The starting design is an 86-residue minibinder that lays two helices against the C-terminal helices of its target, a Rhizobiaceae protein annotated as "twin-arginine translocation pathway signal". The structures and binding outcomes here are all computed estimates, and none has been measured.

Target sequence: MPKSIPAIGEAMPTIDRRTLLQGLIVAAVTPAEAGAALHDPLLDVIQAYRAGLIEFDRLADNSPDDSRWKELGAATYEPWQAILDNWDQPARTREGAVEALRASLAAEDGVYGCKAAERMVRAALGYLENLPA

Starting binder sequence: VSELDPELLEIIARTLRKLRKDGYYDIAHELLDALRGIVSEEVMEALEEASRAYDDDDDDDDEDDLSEEEIDELFRRLREAAAAQR

Every residue I mention from 94 upward is the target's, and lower numbers are the binder's. On binder helix 1, Leu8, Ile11, Ile12, Thr15 and Leu19 cover a hydrophobic surface made of the target's Val98, Leu101, Val121 and Leu128. Helix 2 adds Ile27, Leu31 and Leu35 against Val121, Leu125 and Leu128. Around the edge, the binder's Asp5, Glu7 and Glu30 form salt bridges with target arginines.

The first trial is Y24K, in the loop between the helices, where Tyr24 only grazes the target's Cys114 and Glu118. The variant shows essentially unchanged predicted binding. Lys24 forms a salt bridge with Glu118, but an exposed ion pair competes with water and may gain little. The starting sequence remains the working design.

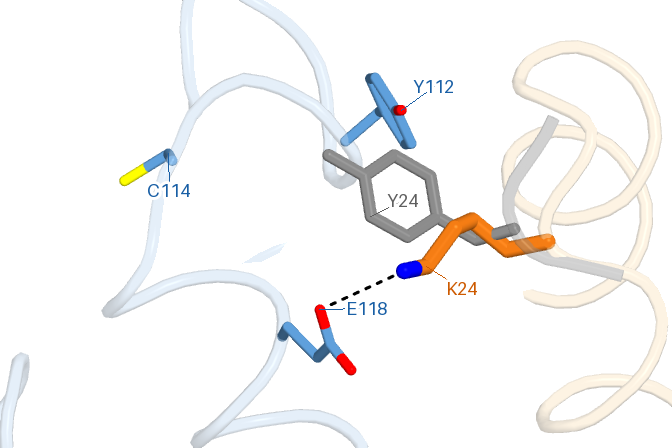
Y24K beside the target's Tyr112, Cys114 and Glu118, with the old side chain gray, the new one orange and target residues blue. Throughout, dashed lines are the polar contacts of just the one model drawn; the text counts only contacts that most of the models share.

Next is I38K, in the loop after helix 2, where Ile38 makes marginal contact with Leu128 and Leu131. With this mutation, the modelled interaction is reinforced. Lys38 hydrogen bonds to the backbone of Leu128, Glu129 and Leu131 and lies along Leu131, Pro132 and Ala133. A target helix ends here, leaving carbonyls free, and the lysine probably caps them in a way isoleucine cannot. I38K joins the working design.

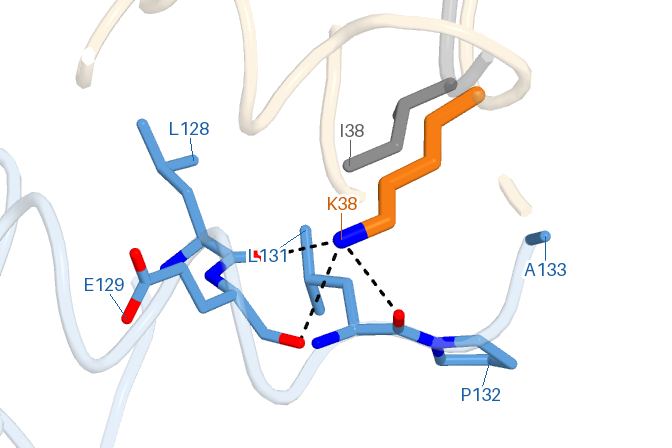
I38K with the target's Leu128, Glu129 and Leu131 to Ala133.

Trial 3 is D5N/I11A/E30Q. Asp5 pairs with Arg94, Ile11 touches Val98, Leu101 and Arg102, and Glu30 pairs with Arg122 while sitting against Leu125 and near the like-charged Glu129. Computationally, this binder performs comparably to the working design, which stays as it is. Asn5 and Gln30 keep contact without the salt bridges, Ala11 reaches only Leu101, and Lys38 loses its bond to Glu129. New contacts from Glu7 to Val98 and Arg102, and from Glu3 to Tyr127, may compensate.

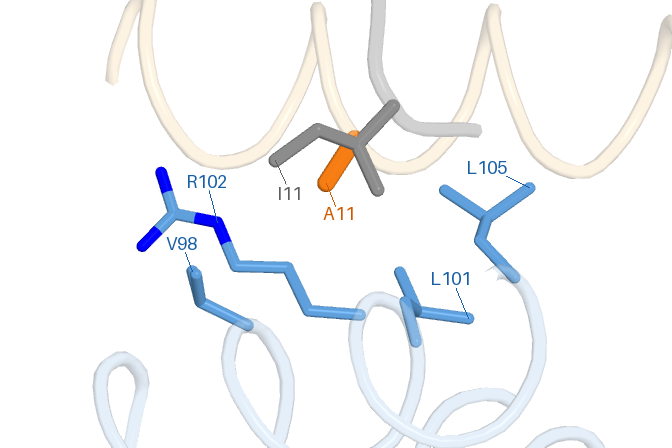
I11A with the target's Val98, Leu101, Arg102 and Leu105.

Trial 4 is D5L/E7K/L31H. Asp5 pairs with Arg94, Glu7 now only brushes that arginine, and Leu31 rests on Leu125. The combination is expected to lower affinity sharply and is dropped. No reliable bound arrangement emerges, so there are no new contacts to read. Plausibly, lysine is unwelcome near the target's arginines, or histidine is too polar for the leucine surface, but the effects cannot be separated.

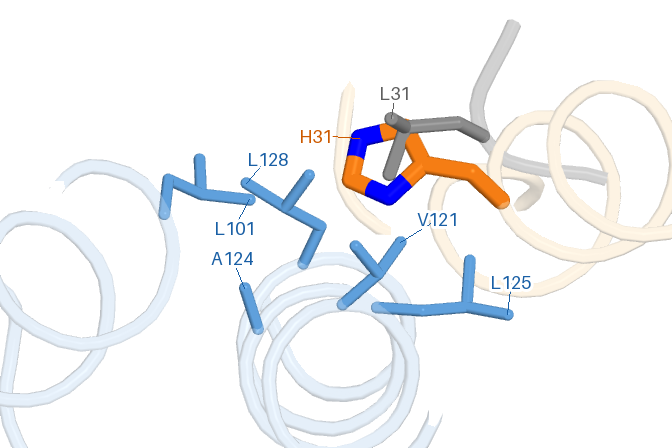
L31H, with the variant laid onto the earlier design's pose, among the target's Leu101, Val121, Leu125 and Leu128.

E3A shortens Glu3, which leans on Leu131 from the binder's N-terminal loop. The variant shows about the same predicted binding and is not kept. Ala3 still touches Leu131, suggesting that the contact needs little side chain.

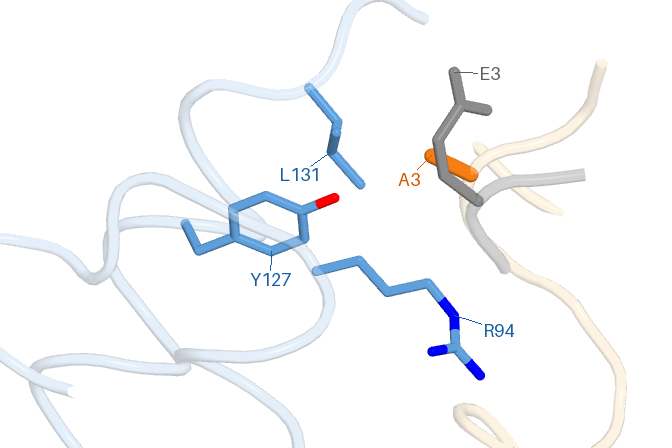
E3A near the target's Arg94, Tyr127 and Leu131.

Trial 6 takes I11A alone, trimming the side chain that meets Val98, Leu101 and Arg102. The modelled interaction is undisturbed, and Ile11 stays. Ala11 retains only Leu101, and the Lys38 bond to Glu129 goes, but Glu7 settles against Val98 and Arg102 while Leu19 reaches Val111. The neighbors seem able to make up for the lost bulk.

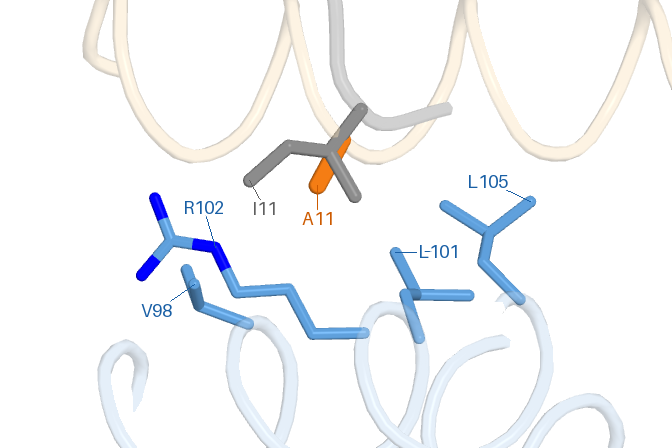
I11A facing the target's Val98, Leu101, Arg102 and Leu105.

R14P replaces Arg14, which lies against Leu105 from the middle of helix 1. Computationally, this binder fares far worse than the working design and is discarded. Pro14 still touches Leu105, but contacts shift elsewhere. A few appear, while Thr15 leaves Leu101, Ile27 leaves Val121 and Lys38 loses its bond to Glu129. Proline lacks the amide hydrogen a helix needs, so a distorted backbone is the likely cause.

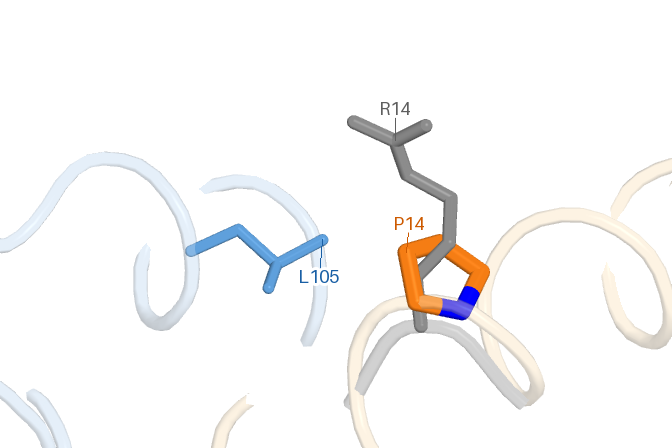
R14P beside the target's Leu105.

E3L swaps Glu3, the residue against Leu131, for a hydrophobic one. It is expected to leave affinity intact and is not adopted. Leu3 keeps the same contact, and the distant Tyr24 picks up Val111 and Tyr112. Taken with the alanine result, this suggests position 3 is permissive.

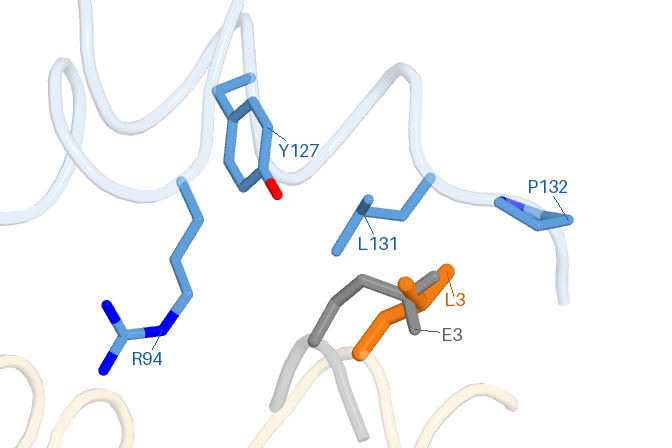
E3L with the target's Arg94, Tyr127, Leu131 and Pro132.

Trial 9 is D5N/L9M/K18R. Asp5 pairs with Arg94, Leu9 has no lasting target contact, and Lys18 lies against Leu105. The variant shows improved predicted binding, and all three mutations enter the working design. Arg18 keeps its Leu105 contact and adds a hydrogen bond to that residue's backbone, Asn5 rests on Arg94, and Met9 stays off the target. Glu3 also bonds to Tyr127, and Ile11 extends to Leu105. A snugger fit around Leu105 could contribute, but no single mutation can take the credit.

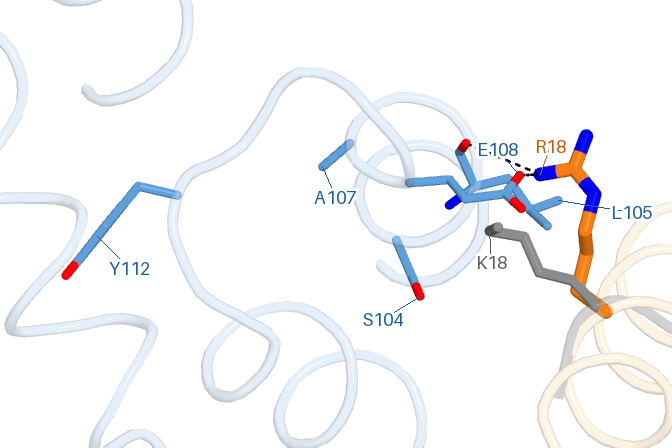
K18R near the target's Ser104, Leu105, Ala107, Glu108 and Tyr112.

Trial 10 is E7Q/T15I/A34I. In the working design, Glu7 touches Val98 and pairs with Arg102, Thr15 meets Leu101, and Ala34 meets Leu128. With these mutations, the modelled interaction is undermined, so they are left out. Gln7 loses the salt bridge and hardly reaches the target. The isoleucines touch more, with Ile15 adding Leu105 and Ile34 adding Leu125 and Glu129, yet Glu30 comes off Leu125 and Lys38 off Pro132. The lost charge, crowding by the larger side chains, or both could be responsible.

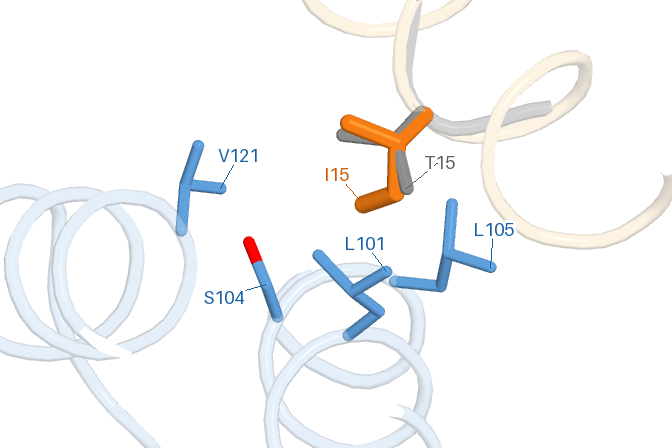
T15I among the target's Leu101, Ser104, Leu105 and Val121.

In R18H/Y24E/I27L, the outgoing residues are Arg18, bonded to the Leu105 backbone, Tyr24, with no persistent contact, and Ile27, against Val121 and Arg122. Computationally, this binder is on a par with the working design and does not replace it. His18 still touches Leu105, Glu24 stays free, and Leu27 takes over the isoleucine's contacts. The Arg18 hydrogen bond is gone, so it looks dispensable, at least in this combination.

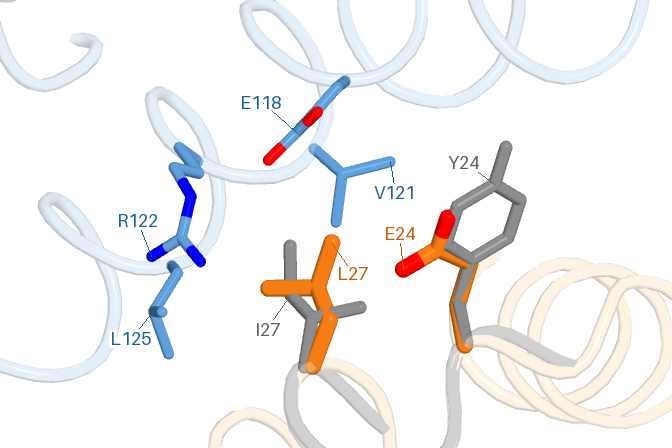
I27L and Y24E with the target's Glu118, Val121, Arg122 and Leu125.

E30Q, now alone, neutralizes Glu30, which pairs with Arg122, touches Leu125 and sits near Glu129. It is expected to leave affinity about where it is, and Glu30 stays. Gln30 keeps the Leu125 contact. Losing the attraction to Arg122 may be balanced by losing the repulsion from Glu129.

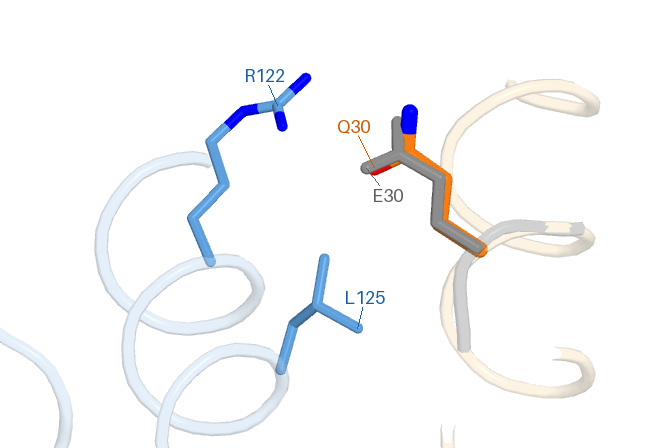
E30Q beside the target's Arg122 and Leu125.

D22F/Y24E/D26E changes three residues around the turn between the helices, none in regular contact with the target. The variant shows unchanged predicted binding and is set aside. The replacements make no lasting contact either, which probably explains the indifference.

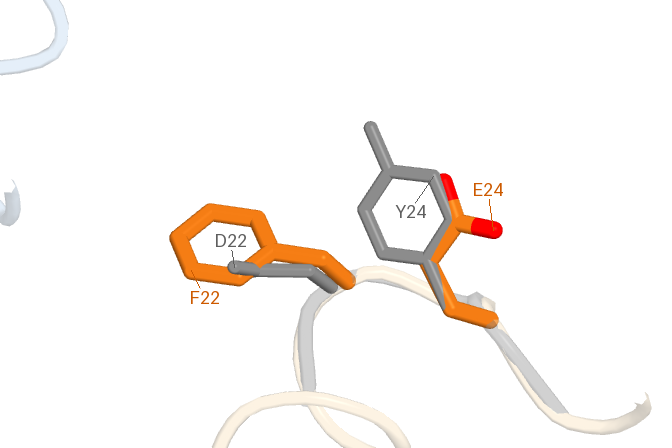
D22F and Y24E, with no target residue close enough to draw.

D22F/D26E/I27L combines changes at the noncontacting Asp22 and Asp26 with one at Ile27, which meets Val121 and Arg122. The modelled interaction holds steady, as does the working design. Phe22 just brushes Gly110, Glu26 stays clear, and Ile11 slips off Val98. Leu27 again preserves the contacts, so either aliphatic side chain seems to serve.

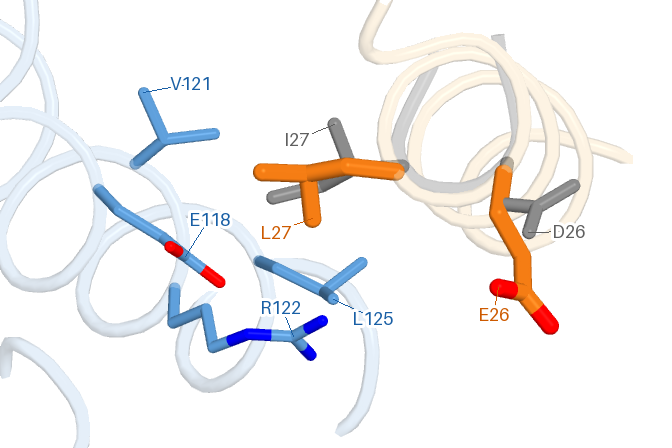
I27L and D26E near the target's Glu118, Val121, Arg122 and Leu125.

D26E alone lengthens Asp26, a helix 2 residue that does not engage the target. Computationally, binding is comparable, and the mutation is not retained. Glu26 has the same charge and still finds no partner, so there is little reason for a difference.

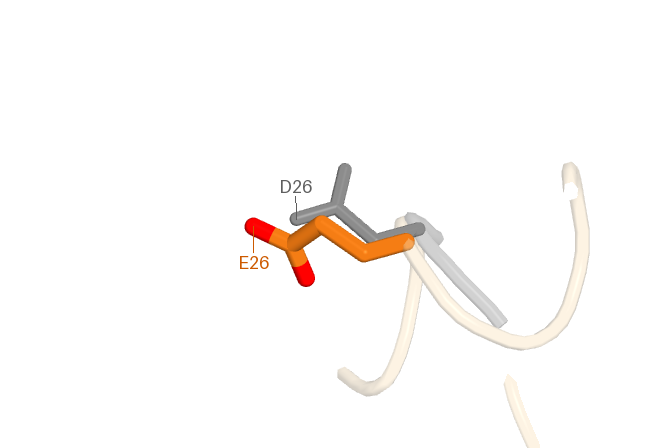
D26E, with no target residue within drawing range.

Y24E alone puts an acid in place of Tyr24, which has no consistent contact in the working design. It is expected to leave affinity intact, and the tyrosine stays. Glu24 touches Tyr112, and Asp22 bonds to the Val111 backbone. Contacts from this region come and go between variants and appear to count for little.

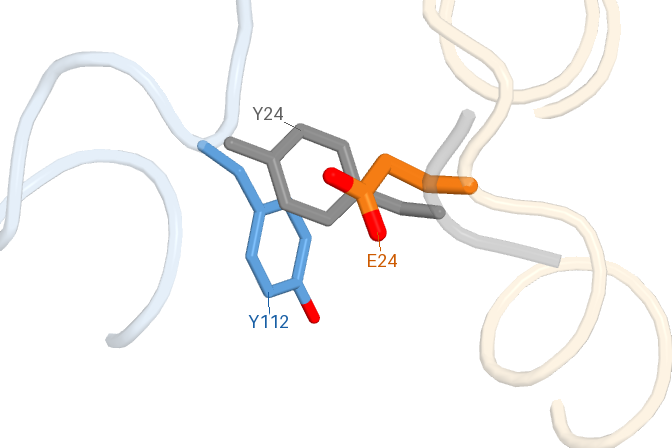
Y24E beside the target's Tyr112.

R18H/Y24E/D26E removes Arg18, which both touches and bonds to Leu105, along with the unengaged Tyr24 and Asp26. The variant shows similar predicted binding and is not carried forward. His18 keeps the contact without the hydrogen bond, and neither glutamate holds on to the target. Again, covering Leu105 appears sufficient.

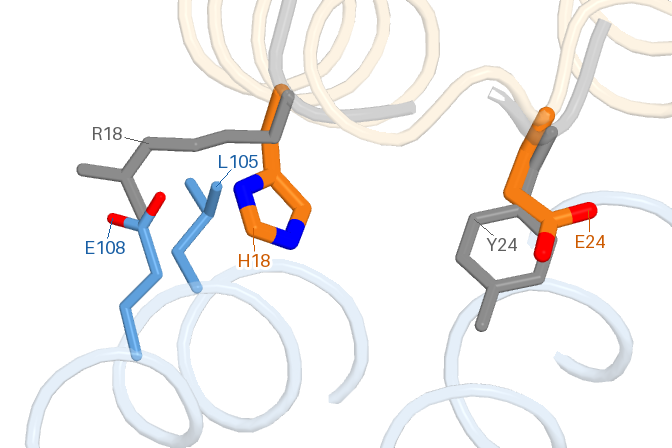
R18H and Y24E with the target's Leu105 and Glu108.

S2P alters Ser2, which skims Arg94 from the N-terminal loop. The modelled interaction is no stronger or weaker, so Ser2 remains. The Pro2 backbone hydrogen bonds to Arg94, while Glu3 loses its bond to Tyr127, perhaps an even trade. Unlike at position 14, proline here has no helix to interrupt.

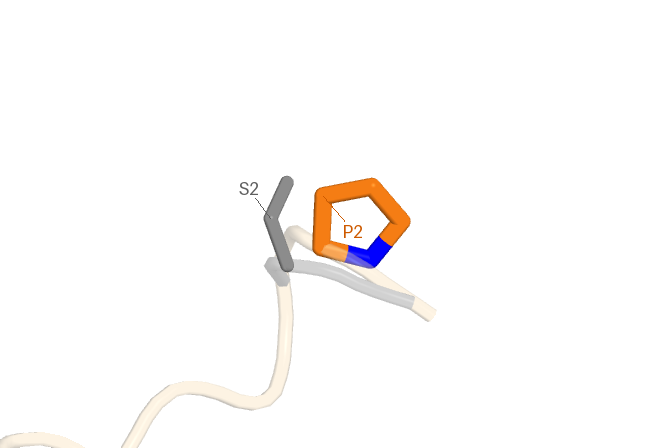
S2P, with no target residue near enough to show.

Trial 19 applies I11A to the current working design, where Ile11 spans Val98, Leu101, Arg102 and Leu105. Computationally, the variant binds comparably and is not kept. Ala11 touches only Leu101, and Glu7 lies closer against Arg102. The contacts do not fully explain why shedding so much surface costs so little.

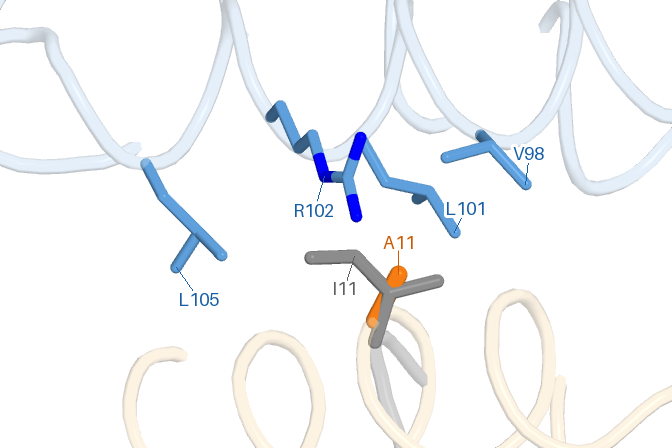
I11A opposite the target's Val98, Leu101, Arg102 and Leu105.

The best design overall is therefore the one from trial 9, carrying D5N/L9M/K18R/I38K. It is predicted to bind far better than the starting design, with a confidently modelled interface.

Final binder sequence: VSELNPELMEIIARTLRRLRKDGYYDIAHELLDALRGKVSEEVMEALEEASRAYDDDDDDDDEDDLSEEEIDELFRRLREAAAAQR

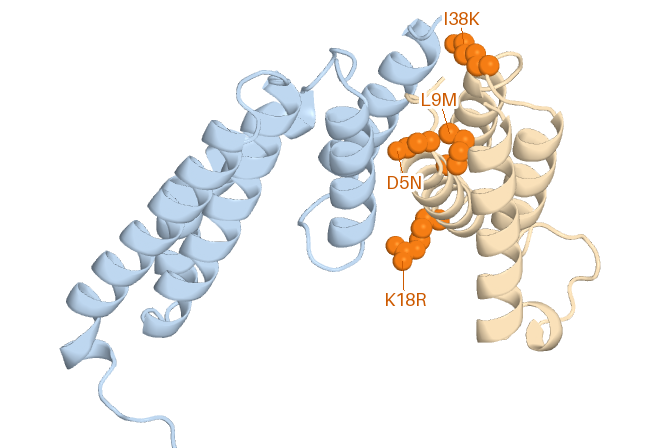
The final complex, with the target pale blue, the binder pale orange and the side chains that differ from the start as orange spheres.

For this target, the predictions favor two intact helices covering its hydrophobic surface. The binder's Leu8, Ile11 and Thr15 cover Val98 and Leu101, while Ile12, Ile27, Leu31, Ala34 and Leu35 cover Val121, Leu125 and Leu128. Aliphatic or small side chains suit these positions, with alanine tolerated at 11 and leucine at 27. The clearest single gain is a lysine at 38, which can donate hydrogen bonds to the backbone where the target's last helix ends. The best design also has Asn5, Met9 and Arg18, which are favored as a set, though histidine at 18 covers Leu105 about as well.

Positions 2, 3, 22, 24 and 26 accept the substitutions tried, and the charges at 5 and 30 look optional. The predictions argue most directly against proline within helix 1. Less certainly, since these mutations come in groups, they favor keeping an acid at 7 near the target's arginines, a hydrophobic residue at 31, and small side chains at 15 and 34.